# Nanobody variants against sulfur reduction protein DsrE

The target was the bacterial sulfur reduction protein DsrE: MRVLFVVSSNPFSKDYTTIFNLVKELVKRGEVIIFFTGNGAYYTIRPETEELNKLGARLLYCAHSAHQRGIKETLPFFESSSTYNLSRIMLECQKVLSFN

The starting nanobody, numbered sequentially rather than by an antibody scheme: EVQLLESGGGEVQPGGSLRLSCAASGFTFSDYWMSWYRQAPGKQREWVSTINTNGYALYAESVKGRFTISRDNAKNTLYLQMSSLRAEDTAVYYCAAIDAFQIFFKYDDEEDMDYWGQGTLVTVKP

Folding the sequences together gives this model.
């Protein structure tokens, strides 16, 4: 089972605990990708997100969203991507969860 | 042609150290996540460590704090520095690679690896 999280809410929106708990369960059952875009790009400099990667989720972000927010360098476990690539990822997933 | 060639295996006393190398050729090394796996006699092959394209390292709990994975993209070489070796670390160690541009893979799942080396034997004496 392939699950995509699309996260555009900022790190202070209280979504993180919900995201973390869902990822922890879902990585046991399949592949999890988290795509950070919009204000979600601020997660790319937050050290607590390392635990998501250690659980087995791939952490992608929209390079344009990060650039627009002045993020010069992300933490090393984030992988640069684009919203163009996001549409391709969605077509391969059985579930898409959005956090705005 | 893709090749992954492990070296640096040998015999070592308990508590000793070894450094394994994996020389890679035939693909763009910097675009790949690189892993070490090991297989002890009579056991299934198990994941040891992975390093992503940015140098971020992940470790199995059994080796965390004792092993350090690293990569030198200029030399197309993957390394595993092993210290505080124990008898249970005795195994054939394999280098493995997976293309980072694949959307869906698990870093610790051997079924997802694109390429494998032939292995190098590490023996920790009783």
């Amino acid at each position: 089972m392939r699950v995509l999280f699309v996260v555009s809410s900022n790190p202070f929106s209280k979504d993180y605990t919900t995201i973390f708990n869902l990822v922890k369960e879902l990585v046991k059952r399949g592949e999890v990708i988290i795509f950070f875009t919009g204000n979600g790009a601020y997660y790319t400099i937050r050290p607590e997100t390392e635990e998501l990667n250690k659980l087995g989720a791939r952490l992608l972000y929209c390079a344009h969203s990060a650039h627009q927010r002045g993020i010069k360098e992300t933490l090393p476990f984030f992988e640069s991507s684009s919203t163009y690539n996001l549409s391709r990822i969605m077509l391969e997933c059985q579930k898409v969860l959005s956090f705005n | 042609e893709v090749q992954l060639l492990e070296s640096g295996g040998g015999e070592v006393q308990p508590g000793g150290s070894l450094r394994l190398s994996c020389a890679a050729s035939g693909f763009t090394f910097s675009d790949y996540w690189m892993s070490w796996y090991r297989q002890a006699p009579g056991k299934q092959r198990e994941w040891v460590s992975t390093i992503n394209t940015n140098g971020y390292a992940l470790y199995a709990e059994s080796v965390k704090g004792r092993f350090t994975i690293s990569r030198d993209n200029a030399k197309n070489t993957l390394y595993l520095q092993m210290s505080s070796l124990r008898a249970e670390d005795t195994a054939v160690y394999y280098c493995a690679a997976i293309d980072a541009f694949q959307i869906f893979f698990k870093y610790d799942d051997e079924e997802d690896m694109d390429y494998w080396g032939q292995g190098t034997l590490v023996t920790v004496k009783p």

Every structure and outcome described here was computed, and none was measured.

## 1. Asn52Met, Asn54Leu, Gln102Tyr

Asn52Met and Asn54Leu in CDR2, with Gln102Tyr in CDR3, ranked far lower than the starting design, which remained the incumbent. Both asparagines had hydrogen-bonded to the backbone of a target loop, Asn52 at Pro76 and Asn54 at Pro76 and Phe78, while Gln102 had bonded through its own backbone to target Arg58. The candidate could not be placed reliably on DsrE. Methionine and leucine side chains cannot replace an amide as a hydrogen-bond donor, a plausible cause, although no edit was isolated.

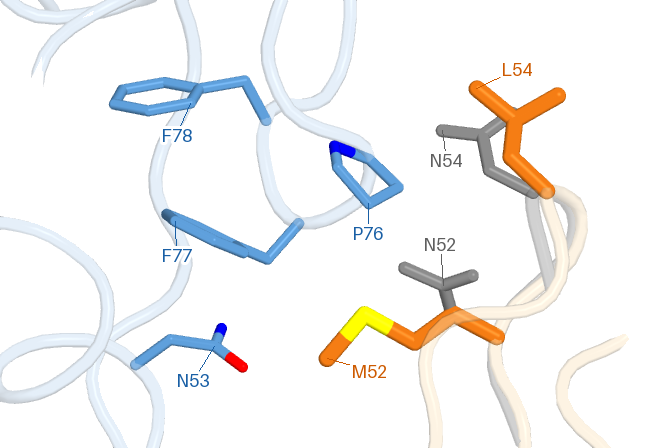
Asn54Leu and Asn52Met overlaid on the incumbent's pose, with old side chains gray, new ones orange, and target Asn53, Pro76, Phe77 and Phe78 blue. Here and below, any dashes link polar atoms that lie close in one sampled model; the text goes by what most predictions agree on, which may be fewer bonds.

## 2. Tyr56Phe, Phe105Tyr, Asp112Leu

Predicted binding was much weaker with Tyr56Phe in CDR2 and Phe105Tyr and Asp112Leu in CDR3, so the incumbent stayed. Tyr56 had rested against target Glu50, Pro76 and Phe77 and hydrogen-bonded to Glu50, for which phenylalanine lacks the hydroxyl. Phe105 had lain against target Arg58, and Asp112 near the like-charged target Glu31. No dependable pose emerged, so any relief of that repulsion was apparently outweighed.

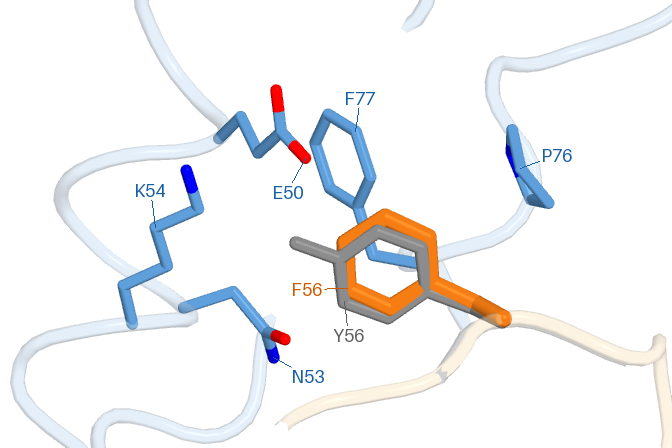
Tyr56Phe overlaid on the incumbent's pose, near target Glu50, Pro76 and Phe77.

## 3. Ile103Phe

Ile103Phe in CDR3 came out far ahead in the prediction and became the incumbent. Isoleucine had contacted target Ile33 and Ile89. Phenylalanine kept Ile89 and the backbone hydrogen bond to target Arg58, and traded Ile33 for Leu60 and the helical residues Asn85 and Arg88. The larger, flat ring probably covered this surface more fully. Nearby, binder Phe104 gained contact with target Val3 and binder Lys106 with target Gly30, although binder Gln102 lost its backbone bond to Arg58.

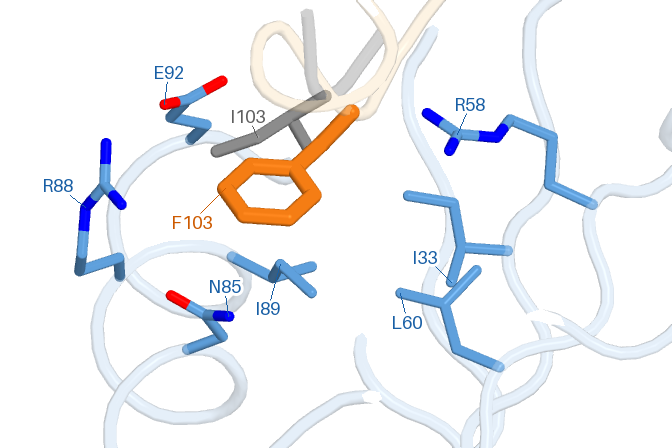
Ile103Phe among target Ile33, Arg58, Leu60, Asn85, Arg88 and Ile89.

## 4. Phe105Leu

With Phe105Leu alone in CDR3, predicted affinity was far lower, and the edit was dropped. The ring had lain against Arg58 on a target strand, whereas the leucine variant found no convincing position on DsrE. An aromatic face can stack against an arginine side chain, and smaller, branched leucine was probably a poor substitute despite being hydrophobic too.

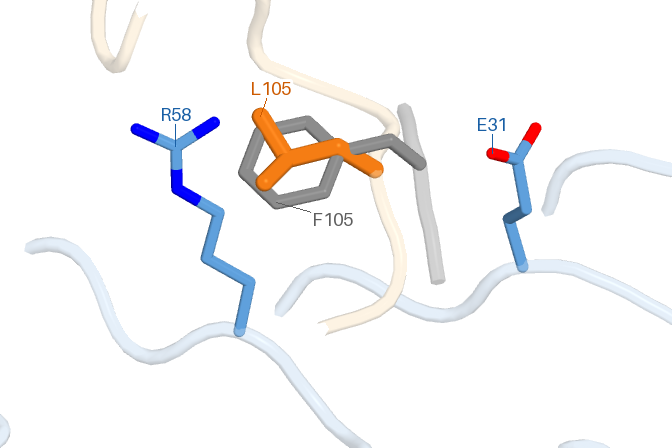
Phe105Leu beside target Glu31 and Arg58.

## 5. Asn52Met, Phe101Tyr, Lys106Glu

Combining Asn52Met with the CDR3 edits Phe101Tyr and Lys106Glu put the candidate far behind in the prediction, and it was set aside. Its binding mode was uncertain. Lys106 had hydrogen-bonded to the backbone of target Val27 and Gly30. Glutamate cannot donate such bonds and might be repelled by neighboring target Glu31. Methionine also removed the amide facing target Pro76, while Phe101 had only grazed target Asn85 and Arg88, so the cause could not be assigned to one edit.

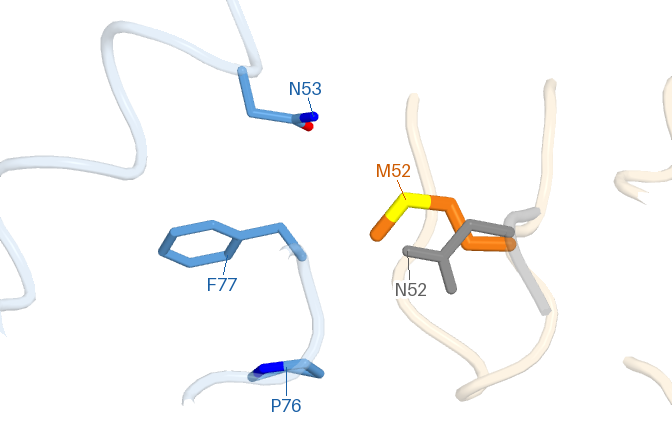
Asn52Met superimposed on the incumbent's pose, near target Asn53, Pro76 and Phe77.

## 6. Phe104Tyr

The single CDR3 edit Phe104Tyr ranked far lower and was not kept. Phe104 had nestled among target Arg2, Val3, Glu31 and Ile33 on strands, Ile89 and Glu92 on a helix, and Cys93 in a loop. Adding just a hydroxyl left the complex without a trustworthy pose. The likely explanation was a snug pocket with little room for an extra polar group, which is also costly to take out of water.

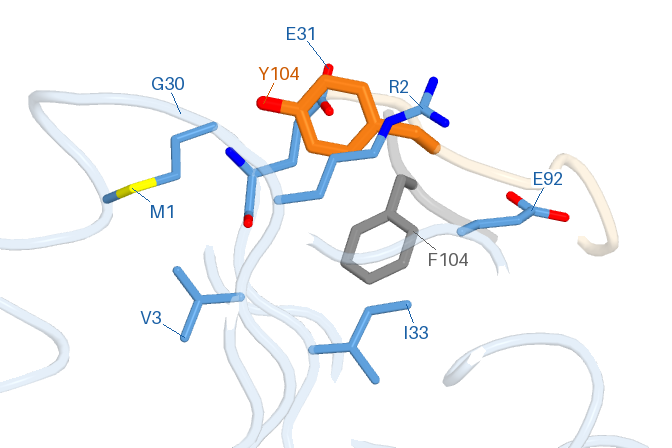
Phe104Tyr overlaid on the incumbent's pose, among target Arg2, Val3, Glu31, Ile33 and Glu92.

## 7. Tyr56Gln, Phe104Ile, Tyr107Phe

Tyr56Gln, Phe104Ile and Tyr107Phe together made predicted binding much weaker, leaving the incumbent in place. With no reliable model of the complex, only the old contacts offered clues. Glutamine removed the ring beside target Pro76 and Phe77, and isoleucine probably could not fill the space Phe104 had occupied. Tyr107 in CDR3 had merely brushed target Asn53, Lys54 and Gly56.

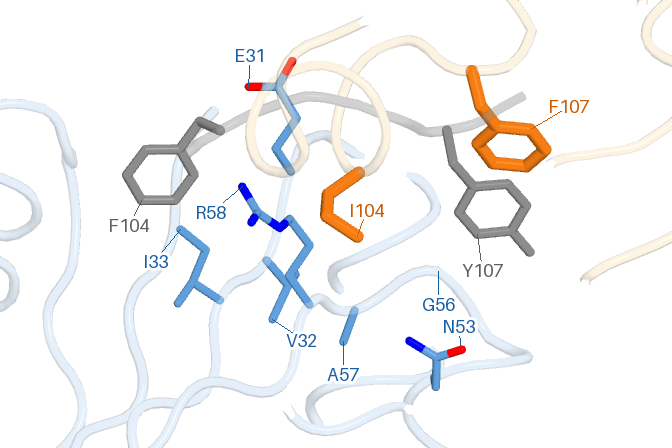
Phe104Ile and Tyr107Phe overlaid on the incumbent's pose, with target Glu31, Ile33, Asn53, Gly56 and Arg58.

## 8. Asn52His, Phe103Ile, Tyr107Arg

The candidate carrying Asn52His, Phe103Ile and Tyr107Arg ranked far lower and was discarded. It gave up the ring against the target helix that had helped in candidate 3. The starting design had docked with isoleucine there, however, and this one did not settle. Bulkier histidine beside target Pro76, or a new positive charge near target Lys54, may therefore have added to the loss.

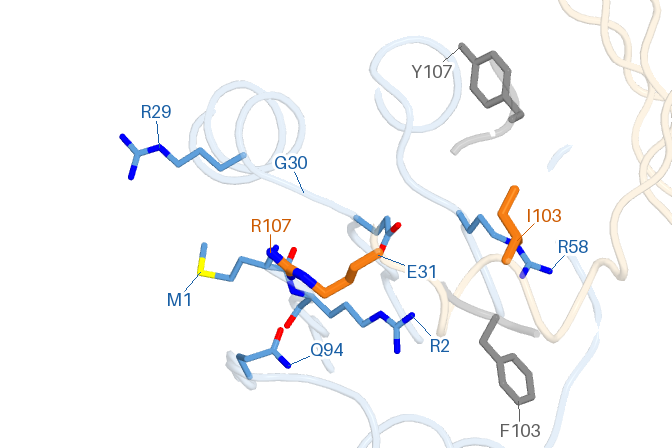
Phe103Ile and Tyr107Arg superimposed on the incumbent's pose, with target Arg2, Arg29, Glu31 and Arg58.

## 9. Thr53Leu, Tyr56Asp, Phe104Trp

Predicted affinity was far lower with Thr53Leu and Tyr56Asp in CDR2 plus Phe104Trp, and none was retained. The pose was unresolved, but aspartate would put a negative charge where tyrosine had bonded to target Glu50, and tryptophan may have been too large for the pocket around target Val3 and Ile33. Thr53 had made only marginal contact with target Glu79.

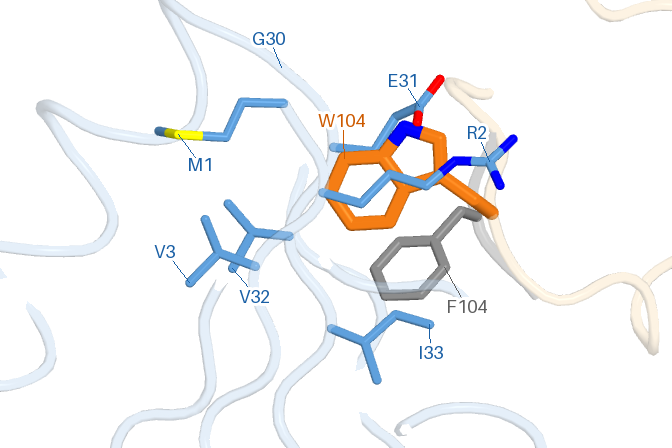
Phe104Trp overlaid on the incumbent's pose, among target Arg2, Val3, Glu31 and Ile33.

## 10. Leu58Tyr, Phe103Ile, Phe104Tyr

The modelled interface deteriorated with Leu58Tyr in CDR2, Phe103Ile and Phe104Tyr, so the incumbent held. The nanobody shifted on the target. Ile103 kept its backbone bond to target Arg58 but leaned on that residue instead of the helix. Tyr104 lost most of the pocket, retaining target Ile89 and hydrogen-bonding to Asn85 and Arg88, while binder Phe105 moved from Arg58 to target Arg2 and Glu31.

Binder Tyr58 bonded to target Asn53, which leucine had only skimmed. The new hydrogen bonds apparently did not repay the disrupted CDR3 packing.

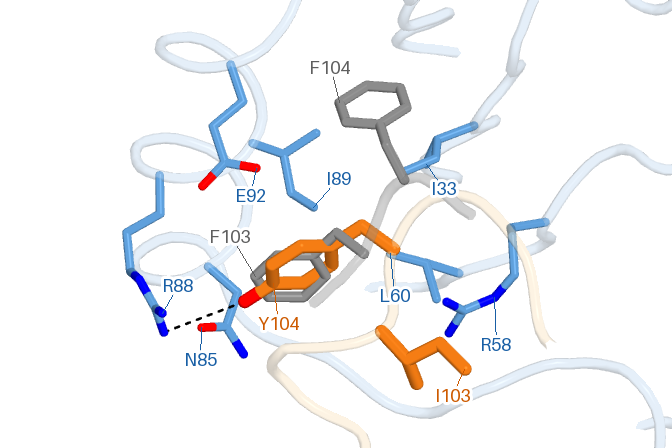
Phe104Tyr and Phe103Ile with target Ile33, Arg58, Asn85, Arg88 and Ile89.

## 11. Asn52Tyr, Phe101Leu, Phe103Tyr

Asn52Tyr, Phe101Leu and Phe103Tyr came out far behind in the prediction and went no further. No credible arrangement was found. Tyrosine at 52 may have crowded the target loop where compact asparagine had bonded to Pro76, and a hydroxyl at 103 may have fitted poorly near target Leu60 and Ile89. Phe101 had been peripheral, but the effects could not be separated.

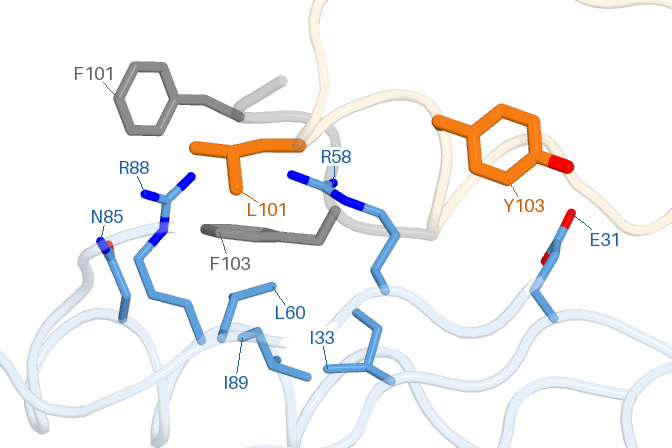
Phe103Tyr and Phe101Leu overlaid on the incumbent's pose, near target Leu60, Asn85, Arg88 and Ile89.

## 12. Ala57Pro, Ala100Ser, Phe103Leu

With Ala57Pro in CDR2 and Ala100Ser and Phe103Leu in CDR3, the modelled interface improved, and all three were carried forward. Positions 100 and 103 kept their backbone bonds to target Arg58, and Gln102 regained its own. Leu103 still met target Arg88 and Ile89, exchanging Leu60 and Asn85 for Glu92. Binder Leu58 and Tyr107 settled against target Lys54 and Gly56 respectively, while Lys106 drew away from target Gly30.

Position 57 had no consistent target contact before or after. Proline might have stiffened CDR2, but the contacts did not reveal which edit helped.

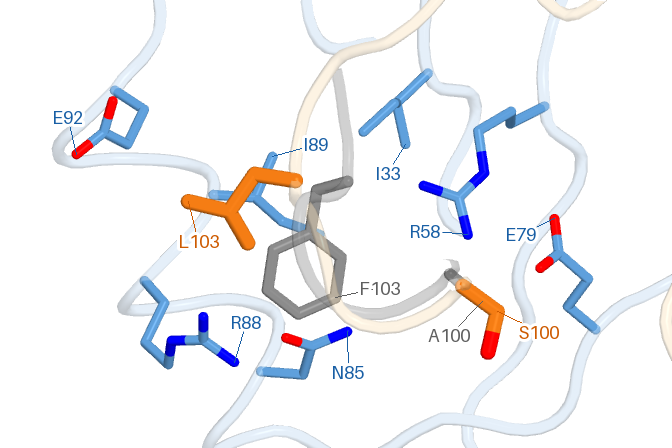
Phe103Leu and Ala100Ser with target Arg58, Glu79, Arg88, Ile89 and Glu92.

## 13. Ser100Ala

Ser100Ala left the ranking essentially unchanged, so the incumbent kept serine. Either residue bonded to target Arg58 through its backbone, which probably explained why the hydroxyl mattered little. Binder Lys106 lost contact with target Glu31 at no evident cost. By inference, the previous gain owed more to Pro57, Leu103 or both.

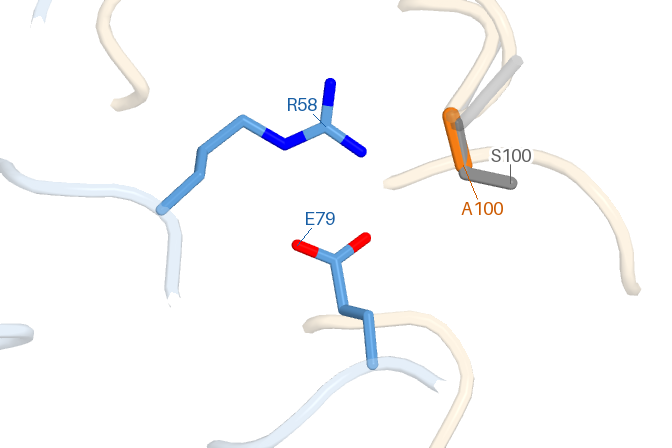
Ser100Ala beside target Arg58 and Glu79.

## 14. Trp33Tyr, Gln102Asn, Phe104Tyr

Trp33Tyr in CDR1, with Gln102Asn and Phe104Tyr, gave much weaker predicted binding and was rejected. Tyr33 preserved tryptophan's packing and hydrogen bond with target Glu79 and added a bond to target Arg58, and Asn102 kept the backbone bond to Arg58. Tyr104 bonded to target Glu92 but no longer lay against Val3, Glu31, Ile89 or Cys93. Binder Leu103 also lost target Arg88, and Tyr107 lost target Gly56. Given candidate 6, poorer seating at 104 was the likeliest cause.

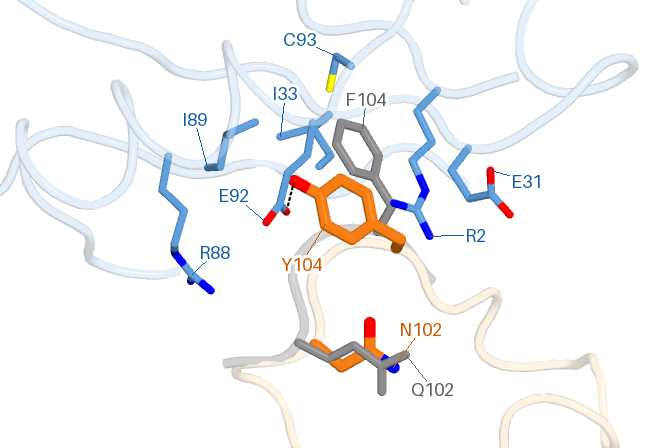
Phe104Tyr and Gln102Asn with target Arg2, Glu31, Ile33, Ile89, Glu92 and Cys93.

## 15. Asn52His, Phe104Asp, Tyr107His

The combination of Asn52His, Phe104Asp and Tyr107His ranked far lower, and the incumbent stood. Its placement was unreliable. Aspartate would bring a small, charged side chain into a pocket flanked by target Glu31 and Glu92, probably adding repulsion to lost packing. The histidines may also have disturbed the bonds from Asn52 and Tyr107 to the target backbone at Pro76 and Lys54.

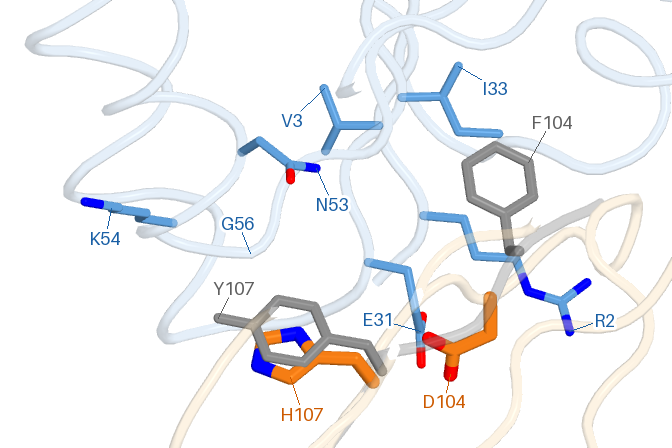
Phe104Asp and Tyr107His overlaid on the incumbent's pose, with target Val3, Glu31, Ile33, Lys54 and Gly56.

## 16. Phe101Ser, Leu103Phe, Asp112Ser

Predicted affinity was higher with the CDR3 edits Phe101Ser, Leu103Phe and Asp112Ser, making this candidate the incumbent. Phe103 regained target Asn85 in place of Glu92, keeping Arg88, Ile89 and the backbone bond to Arg58. Neither serine engaged the target consistently: one replaced a ring that had only grazed Arg88, and the other removed a negative charge near target Glu31. Binder Lys106 recovered its hydrogen bond and packing with target Gly30. Reduced repulsion and aromatic packing were both plausible contributors, though neither was isolated here.

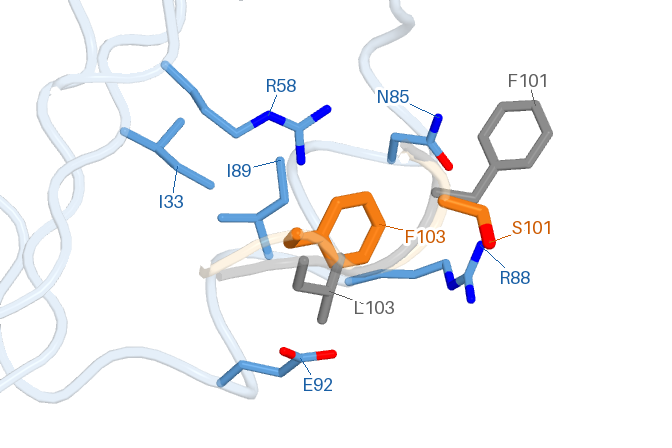
Leu103Phe and Phe101Ser with target Arg58, Asn85, Arg88, Ile89 and Glu92.

## 17. Asn52Met, Phe104Val, Tyr107Ser

Asn52Met, Phe104Val and Tyr107Ser fell far behind in the prediction and were not adopted. No well-defined complex resulted. Valine was probably too small to span the pocket from target Val3 to Ile89, and serine too short to reproduce tyrosine's contacts with target Lys54 and Gly56. Methionine again offered no donor for the backbone of target Pro76.

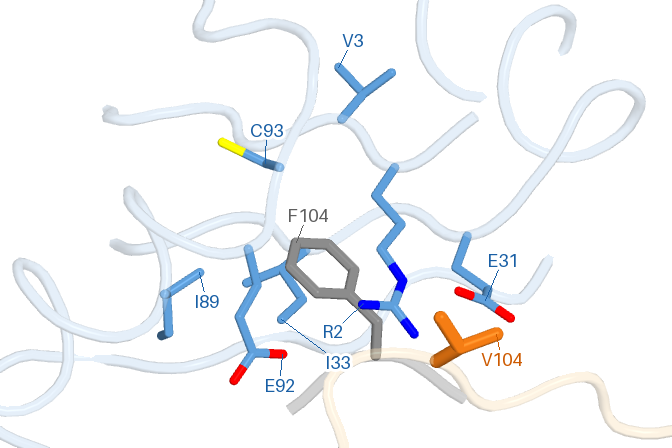
Phe104Val superimposed on the incumbent's pose, among target Val3, Ile33, Ile89, Glu92 and Cys93.

## The top-ranked design and what the predictions favor

Candidate 16 was the best overall and ranked far higher than the start, from which it differed by Ala57Pro, Ala100Ser, Phe101Ser, Ile103Phe and Asp112Ser.

Its sequence: EVQLLESGGGEVQPGGSLRLSCAASGFTFSDYWMSWYRQAPGKQREWVSTINTNGYPLYAESVKGRFTISRDNAKNTLYLQMSSLRAEDTAVYYCAAIDSSQFFFKYDDEESMDYWGQGTLVTVKP

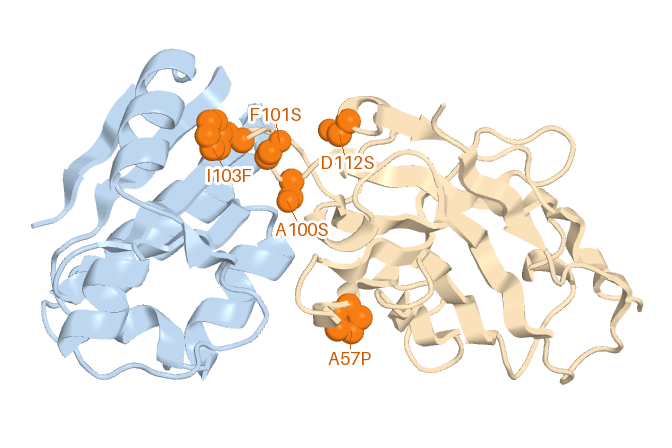
The whole complex, with DsrE pale blue, the nanobody pale orange, and side chains that differ from the start as orange spheres.

The predictions favor a hydrophobic CDR3 core at binder positions 103 to 105. At 103, phenylalanine against the target helix ranked far above isoleucine, and leucine was workable alongside other edits. The pocket at 104 and the Arg58 contact at 105 both favor phenylalanine, since even the conservative Phe104Tyr and Phe105Leu were very costly alone. Positions 100, 102 and 103 hold target Arg58 through their backbones, with alanine or serine equally acceptable at 100.

Around that core, the models favor keeping Trp33 against target Glu79, Tyr56 against target Glu50, and donors to the target backbone at Asn52, Asn54, Lys106 and Tyr107. They also lean toward proline at 57 and small, neutral residues at 101 and 112. All of these were changed only in combinations, so the evidence is weaker. The predictions argue against acidic side chains near target Glu31, Glu50 or Glu92, and against trading close aromatic packing for extra hydrogen bonds.